# Mutations in a nanobody against a CYTH domain-containing protein

The target is a CYTH domain-containing protein from Oscillospiraceae.

Target sequence: MSNNNLEIERKYLIKMPDMEELRKTENYDWSEIEQVYVNDTMDGMFGRIRKRGENGVYKYYKTFKKDVTAVTRVEIESEISEKEYTDLKKHCREGFGVIEKTRHVFDYKGLTFELDIFPFWNDKAFLEAEVSSEDTEIPIPDFIEVIKEVTEDISYRNSALAVWVFENTDH

Starting nanobody, numbered sequentially along the chain: QVQLQESGGGLVQPGGSLRLSCAASGSSIVFYSLGWYRQPPGKQREWVATIYRSGGAHYADSVKGRFAISRDNAKNTVYLQMNDLKPEDTAVYYCNAREGRPKSWGQGTQVTVSS

Here is the predicted structure of the unmutated complex.
């Protein structure tokens, strides 16, 4: 139904950037994100719920993702109420931990980047860019040091990180 | 889903002023950082200014000191006050609501700075 759900993304593992330089980037903004995998499914894919915002002002979402290719995916997202978020969180998917992160967004050379910082990493972060084609050359700002591209590495998906969080926390 | 409608563009002489408005509907702007972009003739769209949910503002170097972005959450509206306008400010101006990546754009309003 919605053609707006198709995304082509490139993902990089990066060293933790200089935050002063990050805050100077064009159209810089940031938000807090909580992400929980839940038992709802769509087309065999697990649902996720997200809380996004800052300082008591949040919106809540339910999303589903389906990979089309290694770099192309369909993402279906709908806004849900705070009550629905809270209810769904009570029934989180077994084996998956809660992901907490800050997402830092900026524009650079015509692309919008998302830089995700996690409490369990003090020396590295993720950087993502949505692109118009799989072959797009991705300009990276000089203050960001790329460790490696992880676009096709399933061990660096958020779902794999959620499993890692579950395995490395008390239950 | 937030929907955005720009207004207030027009023809103005160099050194003049205009105030653009961006009226939002479908959602409250309290949830969004909102920004202005512009597309000069024959050029790519470029960022102008952002006003955060907290009320803080951030400007492109080319407009700093001349433009002021503001928000009125009660009226669900964002404004761009443009002073000391120059011919290079000629562009279609777009309002954008951001929650993560830009997801909602207005239709644009034309600003022409010419003698």
């Amino acid at each position: 139904m919605s053609n707006n759900n198709l995304e082509i993304e490139r993902k990089y593992l990066i060293k933790m950037p200089d935050m002063e330089e990050l805050r100077k980037t064009e159209n810089y903004d940031w938000s807090e994100i909580e992400q929980v995998y839940v038992n709802d499914t769509m087309d065999g894919m697990f649902g996720r719920i997200r809380k996004r915002g800052e300082n008591g002002v949040y919106k809540y979402y339910k999303t589903f993702k389906k990979d089309v290719t290694a770099v192309t995916r369909v993402e279906i997202e709908s806004e849900i109420s705070e009550k629905e978020y809270t209810d769904l969180k009570k029934h989180c998917r077994e084996g998956f931990g809660v992901i907490e992160k800050t997402r830092h967004v900026f524009d650079y050379k015509g692309l919008t980047f998302e830089l995700d910082i996690f409490p369990f990493w003090n020396d590295k972060a993720f950087l993502e860019a949505e692109v118009s084609s799989e072959d797009t050359e991705i300009p990276i700002p000089d203050f960001i040091e790329v460790i490696k591209e992880v676009t096709e590495d399933i061990s660096y998906r958020n779902s794999a990180l959620a499993v890692w969080v579950f395995e490395n926390t008390d239950h | 889903q937030v929907q955005l409608q720009e207004s207030g563009g027009g023809l103005v002489q160099p050194g003049g002023s205009l105030r653009l408005s961006c009226a939002a509907s479908g959602s409250s702007i309290v949830f969004y950082s909102l920004g202005w972009y512009r597309q000069p003739p024959g050029k790519q769209r470029e960022w102008v200014a952002t006003i955060y949910r907290s009320g803080g503002a951030h400007y492109a170097d080319s407009v700093k000191g001349r433009f002021a972005i503001s928000r009125d959450n009660a009226k669900n509206t964002v404004y761009l006050q443009m002073n000391d306008l120059k011919p290079e400010d000629t562009a279609v101006y777009y309002c954008n609501a951001r929650e993560g990546r830009p997801k909602s754009w207005g239709q644009g309003t034309q600003v022409t700075v010419s003698s």

All structures and outcomes described here are computed predictions, and none has been measured in the laboratory.

## Round 1: R53N and P102L

The binder's Arg53, in CDR2, hydrogen-bonds to the target's Trp30 backbone and rests against Glu54, while Pro102 in CDR3 contacts target Thr112. Together, R53N and P102L are predicted to be harmful. The variant cannot be placed reliably on the target, and neither mutation can be blamed individually. The starting nanobody remains the working design.

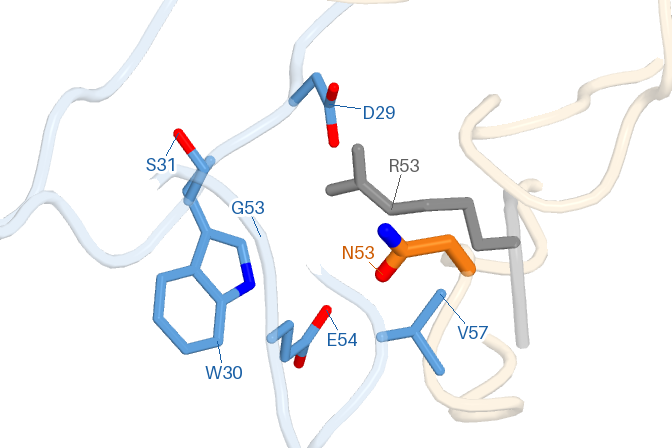
R53N is shown near target Asp29, Trp30, Ser31 and Glu54, with the old side chain gray, the new one orange and target residues blue. Only one of the repeated predictions is pictured each time, with dashes for its possible hydrogen bonds; some don't hold up in repeat predictions, and the text doesn't count them.

## Round 2: R53Y

R53Y puts an aromatic ring in place of the same arginine, beside target Trp30 and Glu54. It is predicted to destabilize the complex greatly and is discarded. No dependable binding geometry emerges, though losing a positive charge near target Asp29 and Glu54 may contribute.

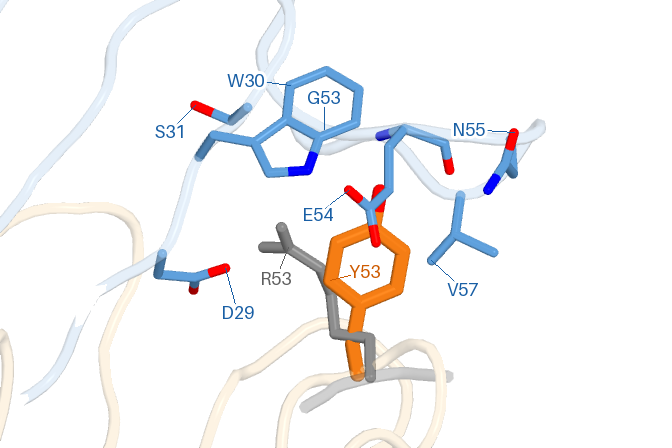
R53Y is overlaid on the earlier design's pose, near target Asp29, Trp30, Ser31 and Glu54.

## Round 3: R53K

R53K shortens the side chain that contacts target Trp30 and Glu54 while retaining its charge. The variant is expected to be a stronger binder and becomes the working design. Lys53 keeps both contacts, adding a salt bridge to target Asp29 and a hydrogen bond to Ser31, so its compact charged tip probably fits this site better. Elsewhere, binder His58 bonds to the target's Lys24 backbone and binder Lys103 pairs with target Asp107, while binder Tyr52 loses its bond to the target's Tyr28 backbone.

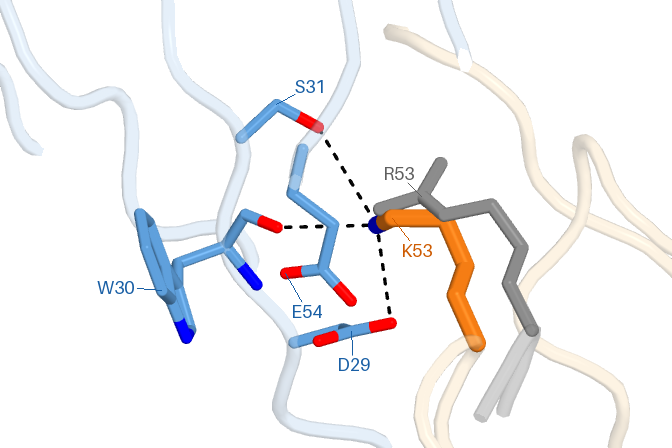
R53K is shown with target Asp29, Trp30, Ser31 and Glu54.

## Round 4: E99Y

Glu99 in CDR3 forms a salt bridge with target Arg52, lies against Lys59 and Tyr61, and hydrogen-bonds to the latter. E99Y is expected to hurt badly and is dropped. Tyr99 touches the same residues but loses the salt bridge, and binder Tyr32, Lys53 and His58 lose hydrogen bonds. Despite some new contacts elsewhere, a bulky neutral ring seems poorly suited to this basic patch.

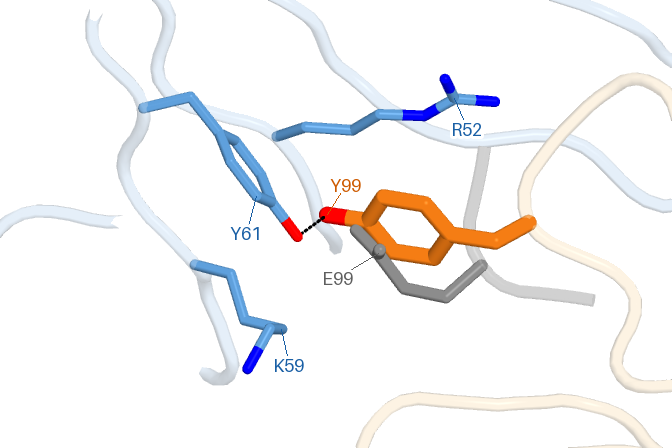
E99Y is shown with target Arg52, Lys59 and Tyr61.

## Round 5: F31Y

F31Y adds a hydroxyl to Phe31 in CDR1, which lies along the target strand carrying Val57, Tyr58 and Lys59. The mutation is predicted to be harmful, so Phe31 stays. Tyrosine meets the same residues without forming a hydrogen bond to the target. The contacts leave the result unexplained, although an unpaired hydroxyl could be costly.

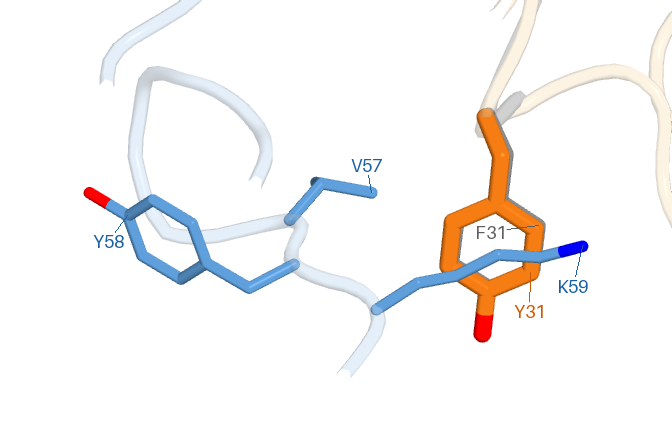
F31Y is shown beside target Val57, Tyr58 and Lys59.

## Round 6: S33H

S33H enlarges Ser33, a CDR1 residue that sits against target Asp29. This variant is expected to be a much weaker binder and is set aside. Its position on the target is too uncertain to assign contacts, but the ring may be hard to accommodate where serine fits.

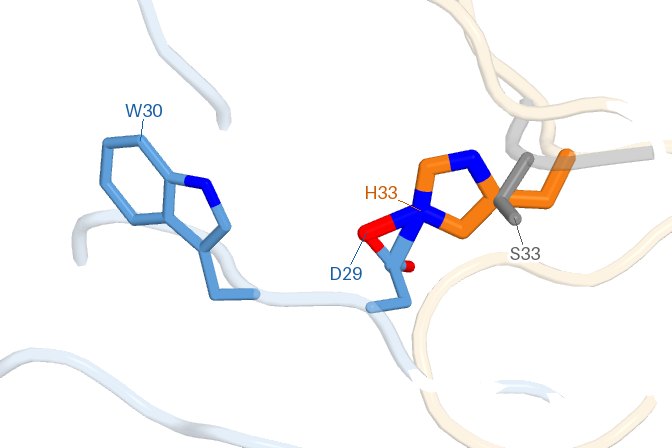
S33H is shown near target Asp29 and Trp30.

## Round 7: T50N and Y52R

In CDR2, Thr50 hydrogen-bonds to target Asn27, and Tyr52 leans on target Tyr28 and Asp29. Combining T50N and Y52R is predicted to stabilize the complex, and both join the working design. Asn50 bonds to the target backbone at Asn27 and Tyr28, and binder Arg52 keeps the tyrosine's neighbors, while binder His58 lets go of target Lys24. Backbone bonding or extra positive charge near target Asp29 could explain the gain, but their contributions cannot be separated.

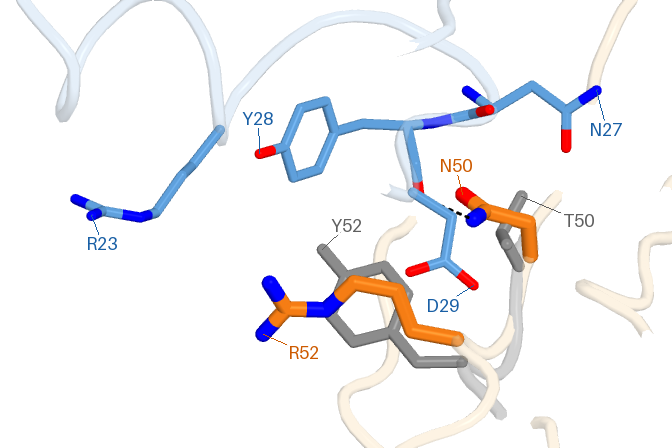
T50N and Y52R are shown with target Arg23, Asn27, Tyr28 and Asp29.

## Round 8: F31W and H58L

F31W enlarges the binder ring lying on target Val57, Tyr58 and Lys59, while H58L replaces a CDR2 histidine that now only grazes target Arg23. The pair is expected to hurt and is not retained. Trp31 covers the same strand residues, Leu58 meets target Lys24, and binder Ser27 loses its hydrogen bond to target Lys59. The larger ring might disturb CDR1, but either mutation could be responsible.

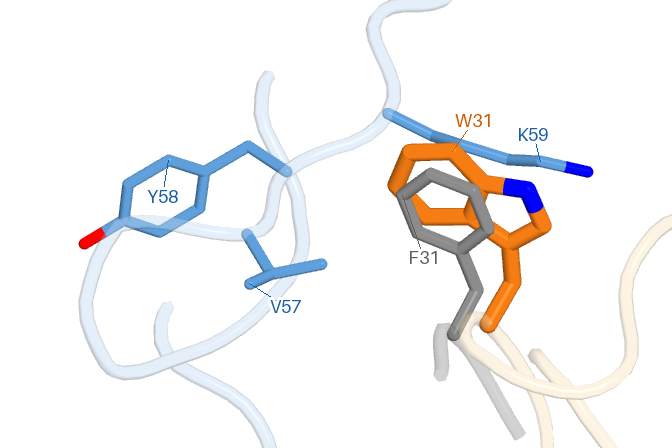
F31W is shown beside target Val57, Tyr58 and Lys59.

## Round 9: R101L

Arg101 in CDR3 forms salt bridges with target Glu9, Glu114, Glu128 and Glu130. R101L is predicted to destabilize the complex, so the arginine remains. Leucine still touches target Glu114 and Glu130 but cannot balance their charge, a loss that probably outweighs new contacts made by binder Arg52 and Lys103.

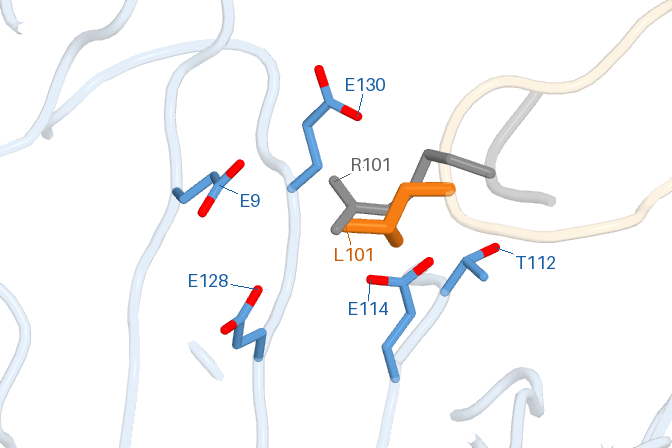
R101L is shown among target Glu9, Thr112, Glu114, Glu128 and Glu130.

## Round 10: S54D

S54D introduces an acid at Ser54 in CDR2, which makes only glancing contact with target Glu54. It is predicted to be harmless but offers no advantage, and the working design keeps serine. Asp54 lies near the like charge of target Glu54, while binder His58 gains a bond to the target's Arg23 backbone. These effects may cancel, or the position may be too peripheral to matter.

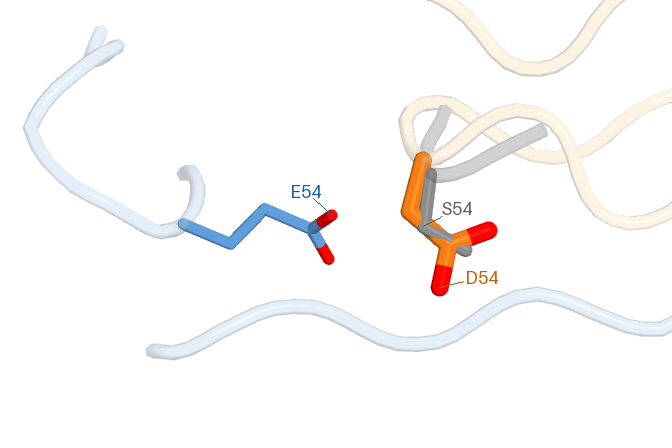
S54D is shown next to target Glu54.

## Round 11: G100Q

G100Q adds a polar side chain at Gly100 in CDR3, which scarcely reaches target Arg52. The mutation is expected neither to help nor to hurt and is left out. Gln100 hydrogen-bonds to target Arg52 and Glu77, but binder Arg98 and Arg101 lose salt bridges to target Asp107 and Glu128, respectively. The gains and losses plausibly balance.

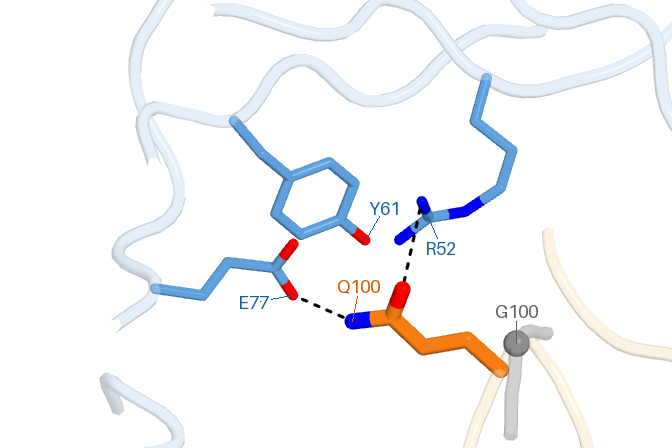
G100Q is shown with target Arg52, Tyr61 and Glu77.

## Round 12: G100L

G100L places a hydrophobic side chain at the same glycine, on the fringe of target Arg52. A weaker binder is expected, and Gly100 stays. Leu100 presses against target Arg52 and Arg103, where it may shield charged groups from water without offering the hydrogen bonds that glutamine provides.

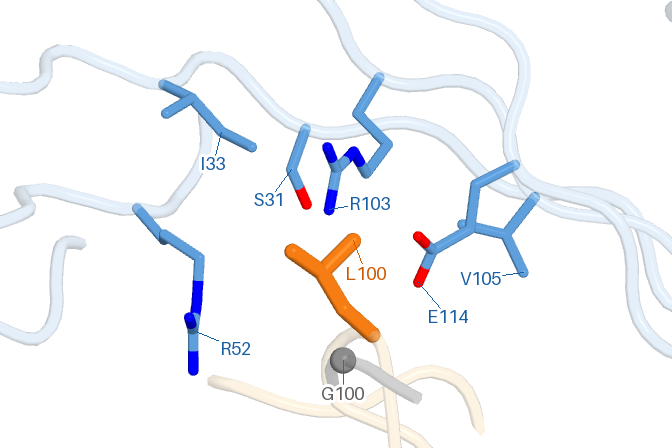
G100L is shown with target residues including Arg52, Arg103, Val105 and Glu114.

## Round 13: E99Q

In the working design, Glu99 now forms a salt bridge with target Lys59 and a hydrogen bond with Tyr61. E99Q, which removes the charge with little change in shape, is predicted to be harmful and is rejected. Gln99 keeps only the Tyr61 bond, although binder Arg52 gains bonds to the target backbone. Together with E99Y, this suggests that the negative charge itself matters.

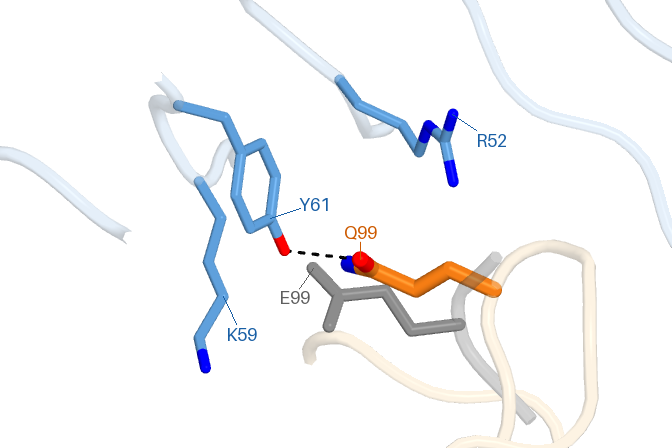
E99Q is shown with target Arg52, Lys59 and Tyr61.

## Round 14: H58N

H58N substitutes a smaller amide for the CDR2 histidine that brushes target Arg23. It is predicted to be helpful and enters the working design. Asn58 hydrogen-bonds to the target backbone at Arg23 and Thr25, where a helix gives way to a loop, and its geometry probably suits these groups better. Binder Arg101 also gains a salt bridge to target Glu7 while losing close packing with Glu114.

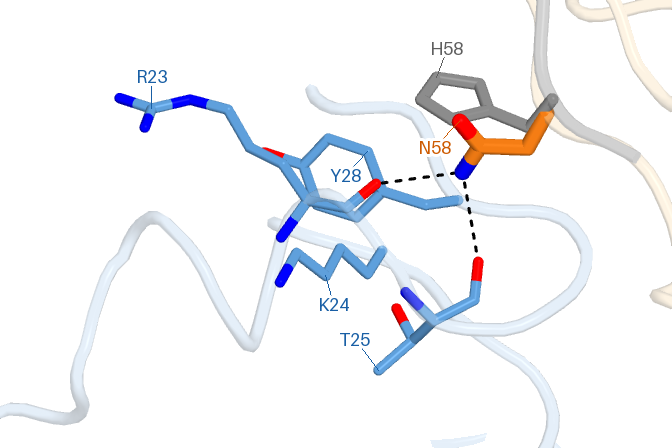
H58N is shown with target Arg23, Lys24, Thr25 and Tyr28.

## Round 15: S33H

S33H is now applied with Asn50, Arg52 and Asn58 in the binder, where Ser33 still rests on target Asp29. It is predicted to destabilize the complex and is not adopted. His33 hydrogen-bonds to target Asn27 and Asp29, but binder Asn50 loses its bond to the target's Tyr28 backbone, and Asn58 loses those to Arg23 and Thr25. The larger residue appears to make its contacts at the expense of CDR2.

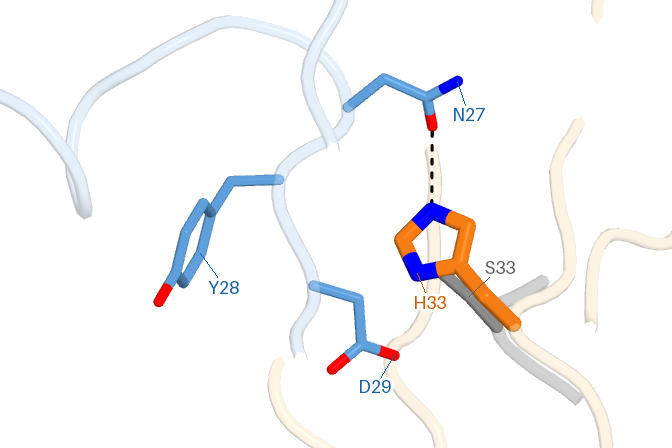
S33H is shown with target Asn27, Tyr28 and Asp29.

## Final design: T50N, Y52R, R53K and H58N

The best design overall comes from round 14 and is expected to be a far stronger binder than the starting nanobody, with a confidently modelled interface.

Final sequence: QVQLQESGGGLVQPGGSLRLSCAASGSSIVFYSLGWYRQPPGKQREWVANIRKSGGANYADSVKGRFAISRDNAKNTVYLQMNDLKPEDTAVYYCNAREGRPKSWGQGTQVTVSS

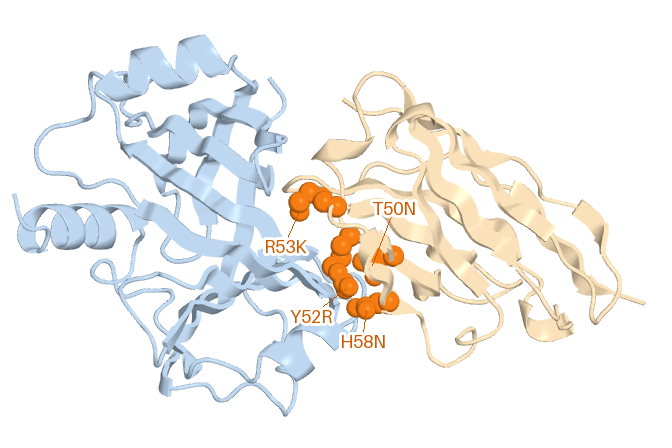
The whole final complex is shown with the target pale blue, the binder pale orange and side chains that differ from the start as orange spheres.

The predictions favor a binder whose charges complement the target's. In CDR3, Arg101 faces target Glu7, Glu9 and Glu130, while Glu99 supplies an acid beside target Arg52 and Lys59. In CDR2, position 53 favors a positive charge near target Asp29, with lysine preferred to arginine.

Along the target backbone from Arg23 to Tyr28, the predictions favor short amides in the binder: Asn58, and Asn50, which is supported only in combination with Arg52. In CDR1, they favor phenylalanine at 31 and a small residue at 33. Binder Tyr37, Trp47, Arg98 and Lys103 also carry contacts around target Asn27 and Asp107, though alternatives there are untested.

The binder changes to avoid are neutral residues at 53, 99 or 101, histidine at 33, tyrosine and possibly tryptophan at 31, and leucine at 100. New hydrogen bonds do not ensure a predicted gain, particularly when neighboring residues lose theirs.